# A minibinder against a Ligilactobacillus minor capsid protein

The target was a minor capsid protein from Ligilactobacillus, possibly just one domain of it. The site spanned a helix, the loop after it and neighboring strands, a surface that mixed acidic, polar and aromatic side chains.

Target sequence: MDLTEMLATKINEMQNLPYPCVINYLSENEGLAIYPVVGSATEFADWAGNLTKNIKYEIQMRGTDPQLCINTMWRIASMLDSLEKLDSKNGSYIFQDLNIDNEPSLTDADTSGHFQYTLGFSVQIYQTKGMLNNG

The starting binder had 89 residues and met the site with three strands and their loops.

Starting sequence: MLNQILAALERAGFVEIKSIEPKGSSIEIEIIIPEKNIRVIANFAKKLSGRYRANVQVFDLDSGMQLEVEVFREDTLDEAIDEALEFLQ

Backbone model:
Amino acid sequence: MDLTEMLATKINEMQNLPYPCVINYLSENEGLAIYPVVGSATEFADWAGNLTKNIKYEIQMRGTDPQLCINTMWRIASMLDSLEKLDSKNGSYIFQDLNIDNEPSLTDADTSGHFQYTLGFSVQIYQTKGMLNNG
Amino acid sequence: MLNQILAALERAGFVEIKSIEPKGSSIEIEIIIPEKNIRVIANFAKKLSGRYRANVQVFDLDSGMQLEVEVFREDTLDEAIDEALEFLQ
Repeated sequence: MDLTEMLATKINEMQNLPYPCVINYLSENEGLAIYPVVGSATEFADWAGNLTKNIKYEIQMRGTDPQLCINTMWRIASMLDSLEKLDSKNGSYIFQDLNIDNEPSLTDADTSGHFQYTLGFSVQIYQTKGMLNNG
Repeated sequence: MLNQILAALERAGFVEIKSIEPKGSSIEIEIIIPEKNIRVIANFAKKLSGRYRANVQVFDLDSGMQLEVEVFREDTLDEAIDEALEFLQ
């Protein structure tokens, strides 16, 4: 299932992003990352094995300029919140909706002057039995 | 926002409200439309843009298979409710 890759691609299409968004990796110094997180659930399943799922994600950003970090994170949140479609390249899911669950906030600061900001969101998708076998 | 949604659903008259769940900045309402044999999950939210979004998921009542999803984005809550109800009617 290529949902995470398509989300990262969409984020990386934004103009003036200070760092590329990387899947499952955030540098200790500075960077931008997307993570699938716990709390994802199958909301519905039918007798044919088709699923409606809610997939949860976090975006994390580290840097030395907290104003740049929070502004960038709000730009990402606004772009994601506006998405009406996000097609799979391999037909592994059908996008339905995206919701911001946790607005950008400071979640860590170290003694070297690095700040970490986090936002949380979830994606509603549909997967037929055929899509699950190909994904 | 809840009172507006409930008043509109009651006036519509073709839906049965099964449950209502506040979810932070959104409200999720489970609806049955017996005449069409469907179950509907309707979620209403105010987006970061200040517009209102109605997420309307339609399921076959017996199989649980998702039949349709529509997402409406309107400038007012009343418009979003009206689009959702028109879609379901």

Every structure and binding effect described here was computed, not measured. Each mutant was made from the best design so far, the template, and replaced it only by ranking better.

## The helix and the flanking strands

The first swap was Lys47→Arg, in the binder's third strand, where the lysine lay against target Asp81 and formed a salt bridge with it. The mutant ranked worse than the starting design. Arginine kept that bridge and also reached target Asp97 and the backbone of Leu98, so the contacts did not explain the drop.

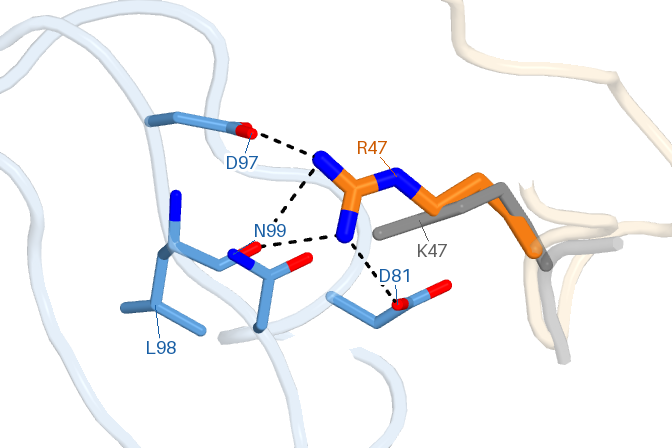
Lys47→Arg near target Asp81, Asp97 and Leu98, with the old side chain in gray, the new one in orange and target residues in blue. These views use one predicted model apiece and draw its polar contacts as dashes; the text follows the consensus of the predictions, so the two can differ.

Lys47→Tyr put an aromatic ring in place of the same partner of target Asp81. This mutant was predicted to bind far more weakly, and no reliable complex emerged. Tyrosine could not form the salt bridge, and its rigid ring probably fitted poorly among the acidic groups.

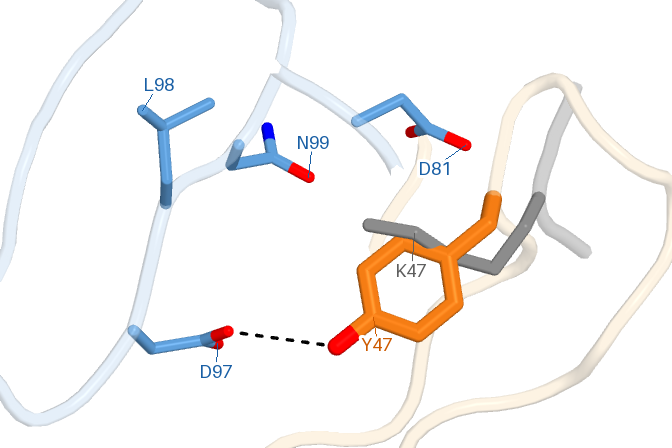
Lys47→Tyr beside target Asp81, Asp97, Leu98 and Asn99.

Two binder loops changed together in Leu48→Met and Met65→Phe. Leu48 had rested on Trp74, Ala77 and Asp81 of the target helix, with a backbone hydrogen bond to Asp81, while Met65 lay against target Asp46. The pair scored above the starting design and became the template. Met48 kept the hydrogen bond and trading Ala77 for Ser78 and Ile100, still covered target Trp74 and Asp81. Phe65 contacted target Trp47 as well as Asp46, and binder Gln66 settled against target Phe44. Better packing at either loop could have been responsible.

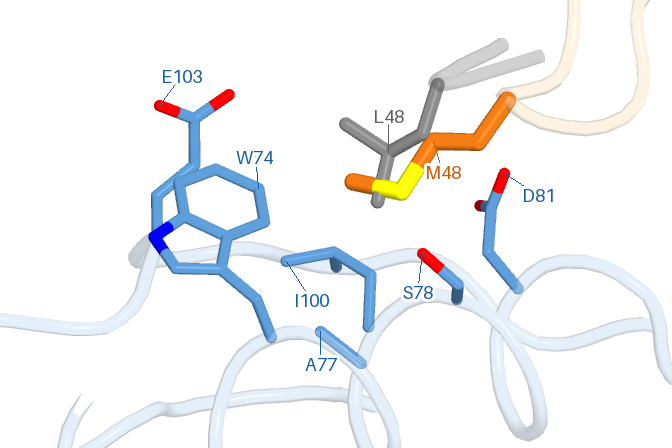
Leu48→Met among target Trp74, Ala77, Ser78, Asp81 and Ile100.

On the binder's fifth strand, Val69→Thr added polarity to a side chain that sat against target Gln96. The mutant was expected to be a stronger binder, and Thr69 was carried forward. The threonine only grazed target Gln96 and Gln124. Elsewhere, binder Ser49 gained a backbone hydrogen bond to target Ser82, and Met48 left target Ile100. A hydroxyl may have suited the polar surroundings better than a methyl group, or the benefit may have come from a small adjustment in seating.

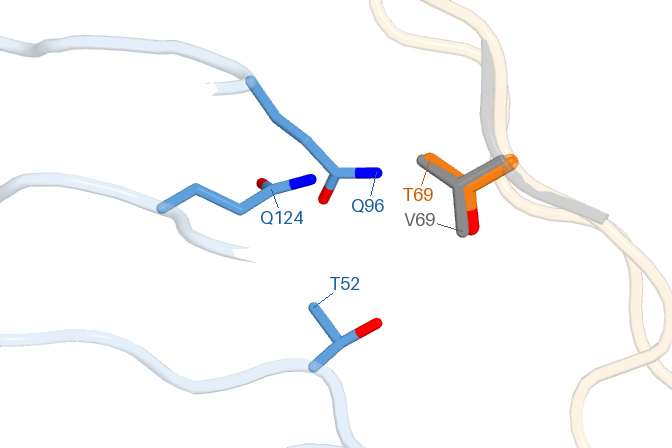
Val69→Thr near target Thr52, Gln96 and Gln124.

## The central strand and the outer loops

Arg53→Leu and Asn55→Asp both altered the binder's fourth strand. Arg53 had lain along target Asp97, forming a salt bridge with it and a hydrogen bond to Asn99, and Asn55 had hydrogen-bonded to target Asp97 and Gln124. The double mutant ranked far worse, and its placement on the target was uncertain. Together the swaps removed a positive charge and set a negative one beside target Asp97, a likely source of repulsion, though their shares could not be separated.

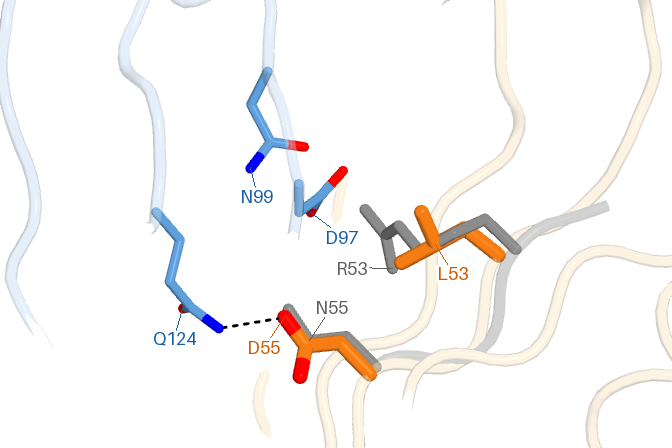
Arg53→Leu and Asn55→Asp opposite target Asp97, Asn99 and Gln124.

Met48→Arg was paired with Phe65→Met. In this template, Met48 contacted target Ser78 and Asp81 and kept its backbone hydrogen bond, and Phe65 rested on target Asp46. The mutant scored about level with the template, which was retained. Arg48 preserved the methionine's contacts and added target Trp74, while Met65 touched target Asp46 and Trp47. Arginine's long aliphatic stem may have stood in for methionine, although a gain at one position could have masked a loss at the other.

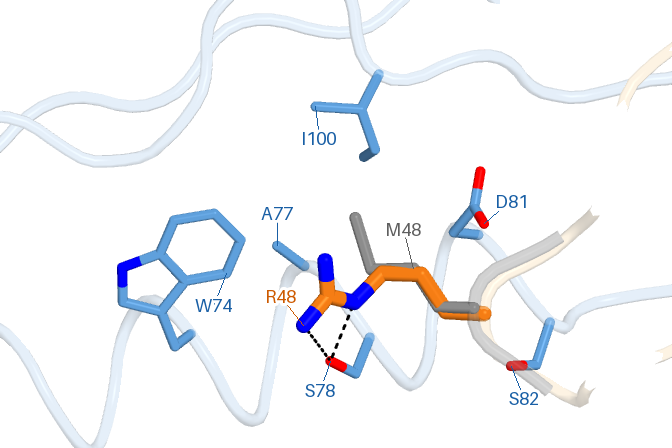
Met48→Arg against target Trp74, Ser78, Asp81 and Ser82.

Phe65→Ile, made alone, replaced the ring on target Asp46 with a branched aliphatic group. The prediction was for much weaker binding. Isoleucine touched target Asp46 and Trp47, and Met48 gained target Trp74, but distant contacts disappeared: binder Ser49 with target Ser82, Val71 with target Gln96, and Arg73 with the backbone of target Glu84. Branching close to the backbone may have altered the loop and, through it, the way the binder sat.

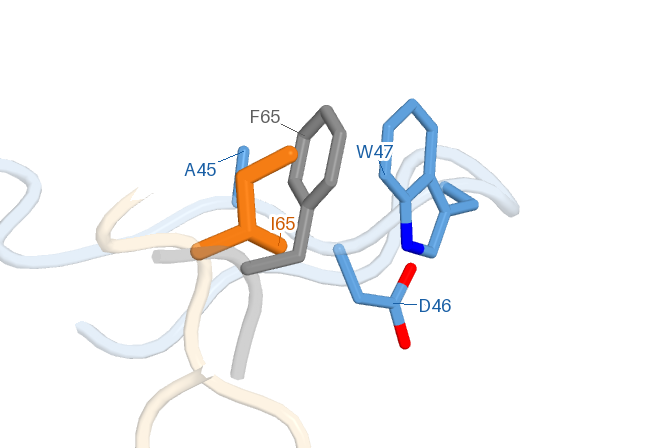
Phe65→Ile near target Ala45, Asp46 and Trp47.

Arg51→Glu and Phe59→His changed opposite ends of the fourth strand, where Arg51 formed a salt bridge with target Glu84 and Phe59 lay on target Phe44. This mutant scored far below the template. Glu51 had no lasting partner, and His59 merely brushed target Thr52. The binder shifted, bringing both its Lys23 and its like-charged Glu28 close to target Glu43 and loosening the central strand's contacts. Charge reversal and loss of the aromatic pairing were both plausible causes.

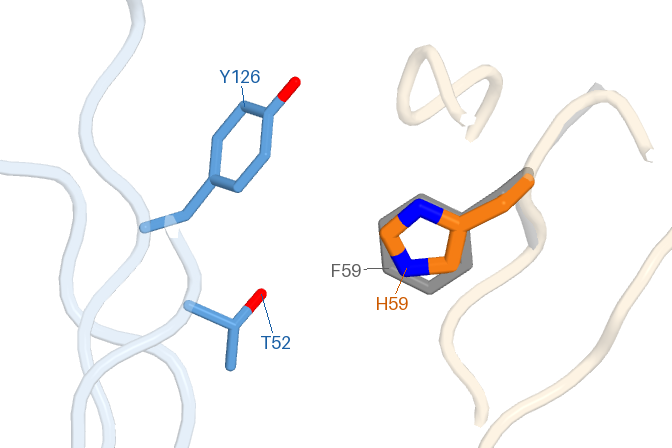
Phe59→His near target Thr52 and Tyr126, with the old binder laid onto the new pose.

## Around target Glu84 and Phe44

In the binder's fifth strand, Arg73→Leu replaced a residue that lay on target Glu84, hydrogen-bonded to the backbones of Glu84 and Gln96, and formed a salt bridge with Asp97. The mutant was expected to be a far weaker binder, and no dependable pose was found. Leucine gave up all those polar interactions and was probably too small to compensate by packing.

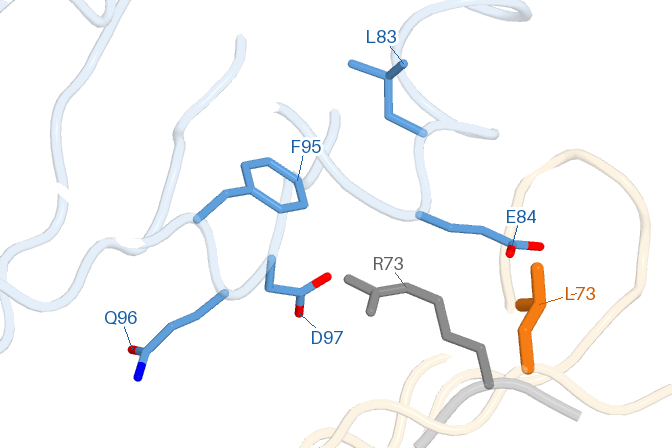
Arg73→Leu near target Leu83, Glu84, Gln96 and Asp97.

Gln57→Met removed the amide from a fourth-strand residue that rested on target Phe44. It ranked worse than the template. Methionine still contacted that ring, but neighboring binder Asn55 lost its hydrogen bond to target Asp97. The glutamine may have helped organize the polar groups along the strand.

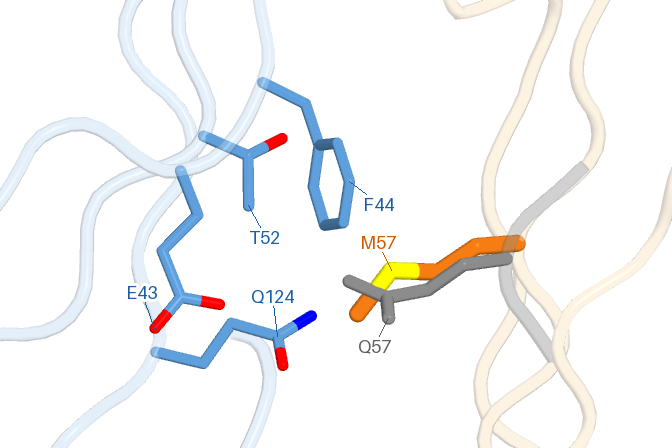
Gln57→Met near target Glu43, Phe44, Thr52 and Gln124.

Next came Arg51→Thr with Gln66→Asp. Arg51 was the binder's salt-bridge partner for target Glu84. Gln66, in a loop, lay on target Phe44, made a backbone-to-backbone hydrogen bond with Ala45 and hydrogen-bonded to Thr52. Binding was predicted to be weaker. Asp66 retained all of the glutamine's interactions, whereas Thr51 made no stable contact and binder Ser49 lost its bond to target Ser82. The missing salt bridge was the more obvious suspect, but an added negative charge near target Asp46 could also have hurt.

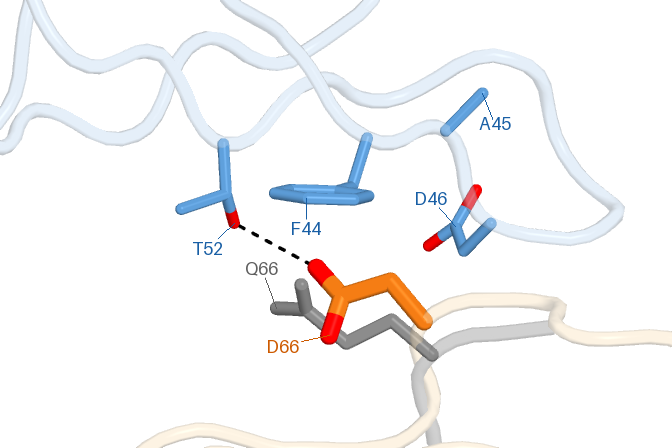
Gln66→Asp beside target Phe44, Ala45, Asp46 and Thr52.

Arg53→Lys and Phe65→Leu changed the binder residue that engaged target Asp97 and Asn99 and the ring that covered target Asp46. The combination ranked far below the template. Lys53 reproduced the arginine's contacts, and Leu65 touched target Asp46 and Trp47. The same distant contacts of binder Ser49, Val71 and Arg73 vanished as with Ile65. That resemblance suggested that branched aliphatic residues suited position 65 poorly, without clearing the lysine.

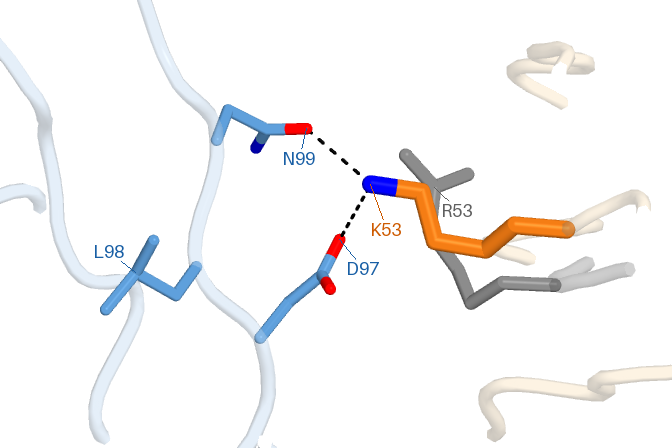
Arg53→Lys opposite target Asp97, Leu98 and Asn99.

Gln66→Leu put a hydrophobic side chain on the binder residue that engaged target Phe44, Ala45 and Thr52. This mutant scored below the template. Leu66 made only glancing contact with target Ala45, Asp46 and Thr52, and binder Asn55 again lost its bond to target Asp97. Without a polar tip to hold Thr52, the loop probably drew away, taking the backbone hydrogen bond with it.

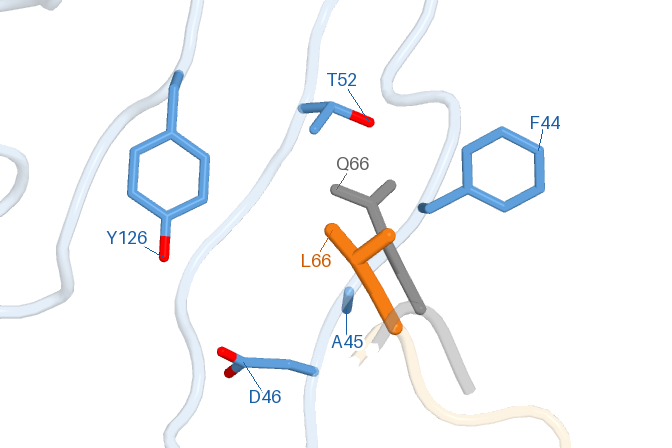
Gln66→Leu near target Phe44, Ala45, Asp46 and Thr52.

## The helix end and the strand face

Leu9→Phe, in the binder's first helix, was combined with Arg73→Trp. Leu9 had no persistent target contact, while Arg73 had its polar network with target Glu84, Gln96 and Asp97. The mutant was predicted to bind more tightly and became the template. Phe9 also stayed off the target, and Trp73 lay across target Leu83 and Glu84. The broad indole may have buried enough surface to repay the lost polar bonds, as leucine apparently could not. An effect of Phe9 on the binder's own fold remained possible.

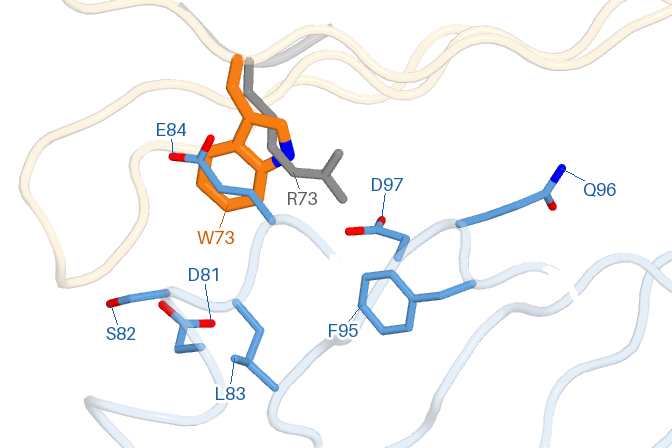
Arg73→Trp near target Leu83, Glu84, Gln96 and Asp97.

Met48→Leu restored the binder's original residue where methionine contacted target Ser78 and Asp81. The reversion ranked worse. Leucine made the same contacts, including the backbone hydrogen bond, and Trp73 added target Ser82, but binder Ser49 lost its bond to that serine. An unbranched side chain may have let the loop settle better on the helix, which would also fit the level result with arginine.

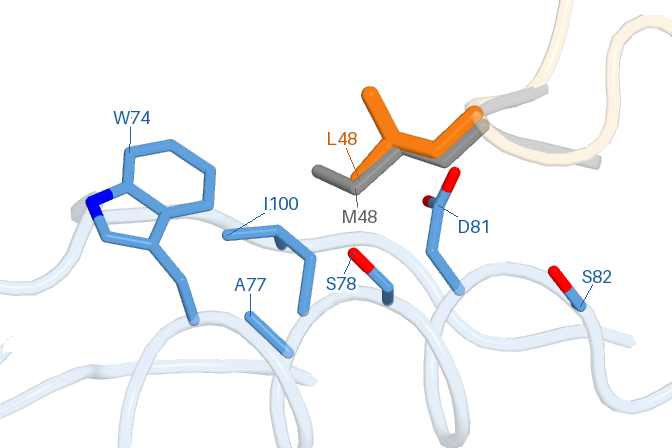
Met48→Leu against target Trp74, Ser78, Asp81 and Ser82.

Arg51→Gln and Phe59→Tyr altered the binder's salt bridge to target Glu84 and its ring contact with target Phe44. The result was expected to be a much weaker binder. Gln51 found no regular partner, and Tyr59 moved to target Tyr126. The whole binder shifted, with its Arg39 now on target Phe44 and its Arg53 no longer hydrogen-bonded to target Asn99. Both mutants that changed positions 51 and 59 together had moved, suggesting that these residues helped fix the orientation.

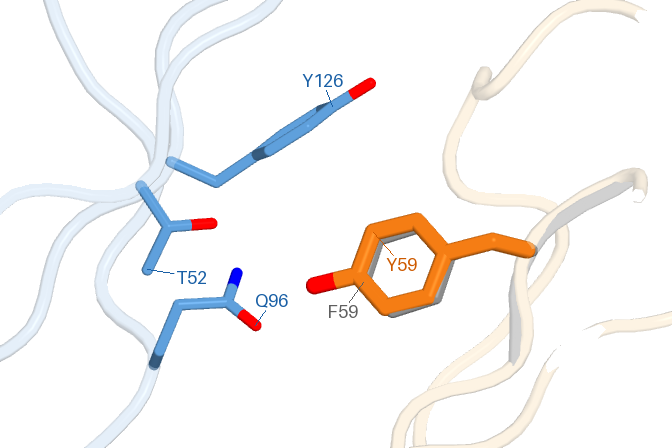
Phe59→Tyr near target Thr52, Gln96 and Tyr126, with the old binder laid onto the new pose.

Lys47→Glu came with Gln57→Trp. In this template, Lys47 bridged to target Asp81 and hydrogen-bonded to Asn99 and the backbone of Leu98, while Gln57 only skimmed target Phe44, Thr52 and Gln124. The pair ranked far worse and yielded no trustworthy complex. Glutamate would probably have been repelled by target Asp81, and the tryptophan may have crowded the strand face.

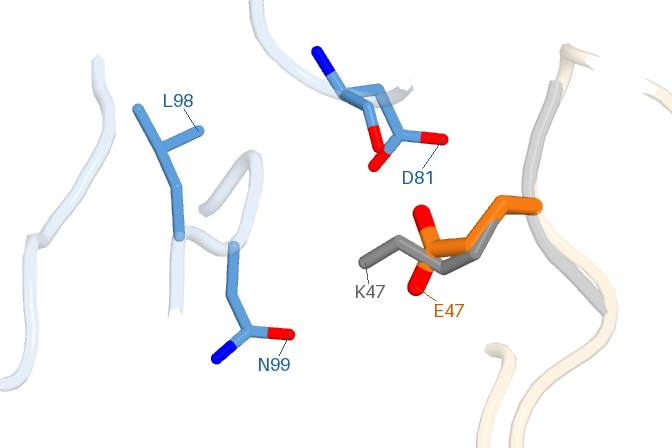
Lys47→Glu near target Asp81, Leu98 and Asn99, with the mutant laid onto the earlier design's pose.

Gln57→Tyr placed a ring at that same position, in light contact with target Phe44, Thr52 and Gln124. The mutant scored far below the template. Tyrosine packed against target Phe44 and Gln124 and hydrogen-bonded to the latter, but binder Asn55 lost its own bond to Gln124. As with methionine, the replacement seemed to disturb its polar neighbor, although that alone hardly explained so large a drop.

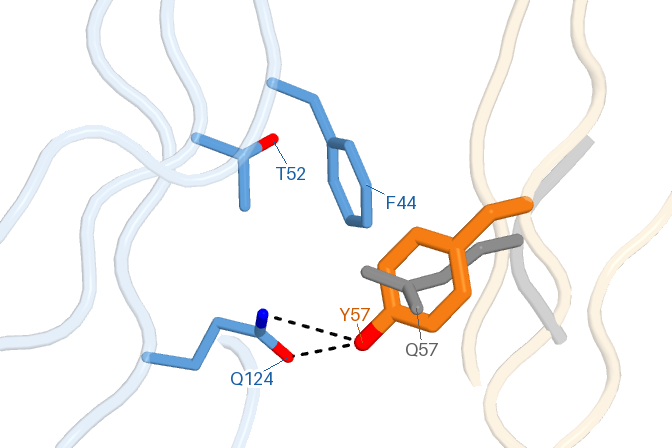
Gln57→Tyr among target Phe44, Thr52 and Gln124.

## The interface as a whole

The best design carried Leu9→Phe, Leu48→Met, Met65→Phe, Val69→Thr and Arg73→Trp. It ranked far better than the starting binder, and its interface was predicted with confidence.

Final sequence: MLNQILAAFERAGFVEIKSIEPKGSSIEIEIIIPEKNIRVIANFAKKMSGRYRANVQVFDLDSGFQLETEVFWEDTLDEAIDEALEFLQ

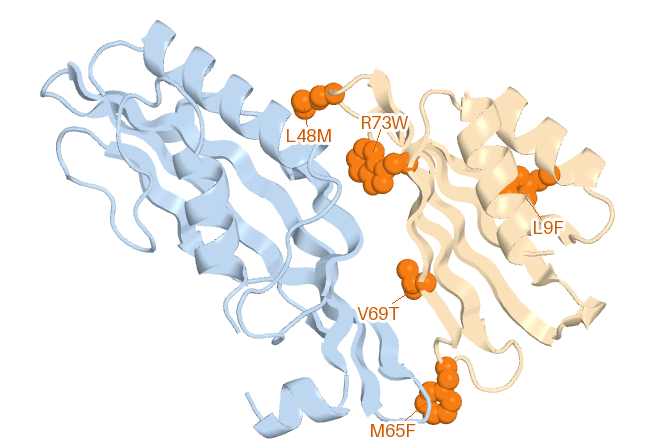
The final complex, with the target in pale blue, the binder in pale orange and the side chains that differ from the start as orange spheres.

The predictions favored positive charges facing the target's acidic patch: binder Lys47 at Asp81, Arg51 at Glu84 and Arg53 at Asp97. Position 47 preferred lysine even over arginine, while the evidence for the two arginines came only from paired swaps. Along the strands, modest polar side chains were favored at binder Asn55, Gln57 and Thr69, and at position 66 a residue able to hydrogen-bond to target Thr52.

Around this polar center, the models favored binder Phe59 on target Phe44, Phe65 on target Asp46, and Trp73, tested only alongside Phe9, over target Leu83 and Glu84. Flexible Met48 suited the target helix, with the backbone of binder Ser49 bonded to target Ser82. They argued against acidic residues facing the acidic patch, rings at binder positions 47 and 57, branched aliphatic side chains at 48 and 65, and leucine at 66 or 73.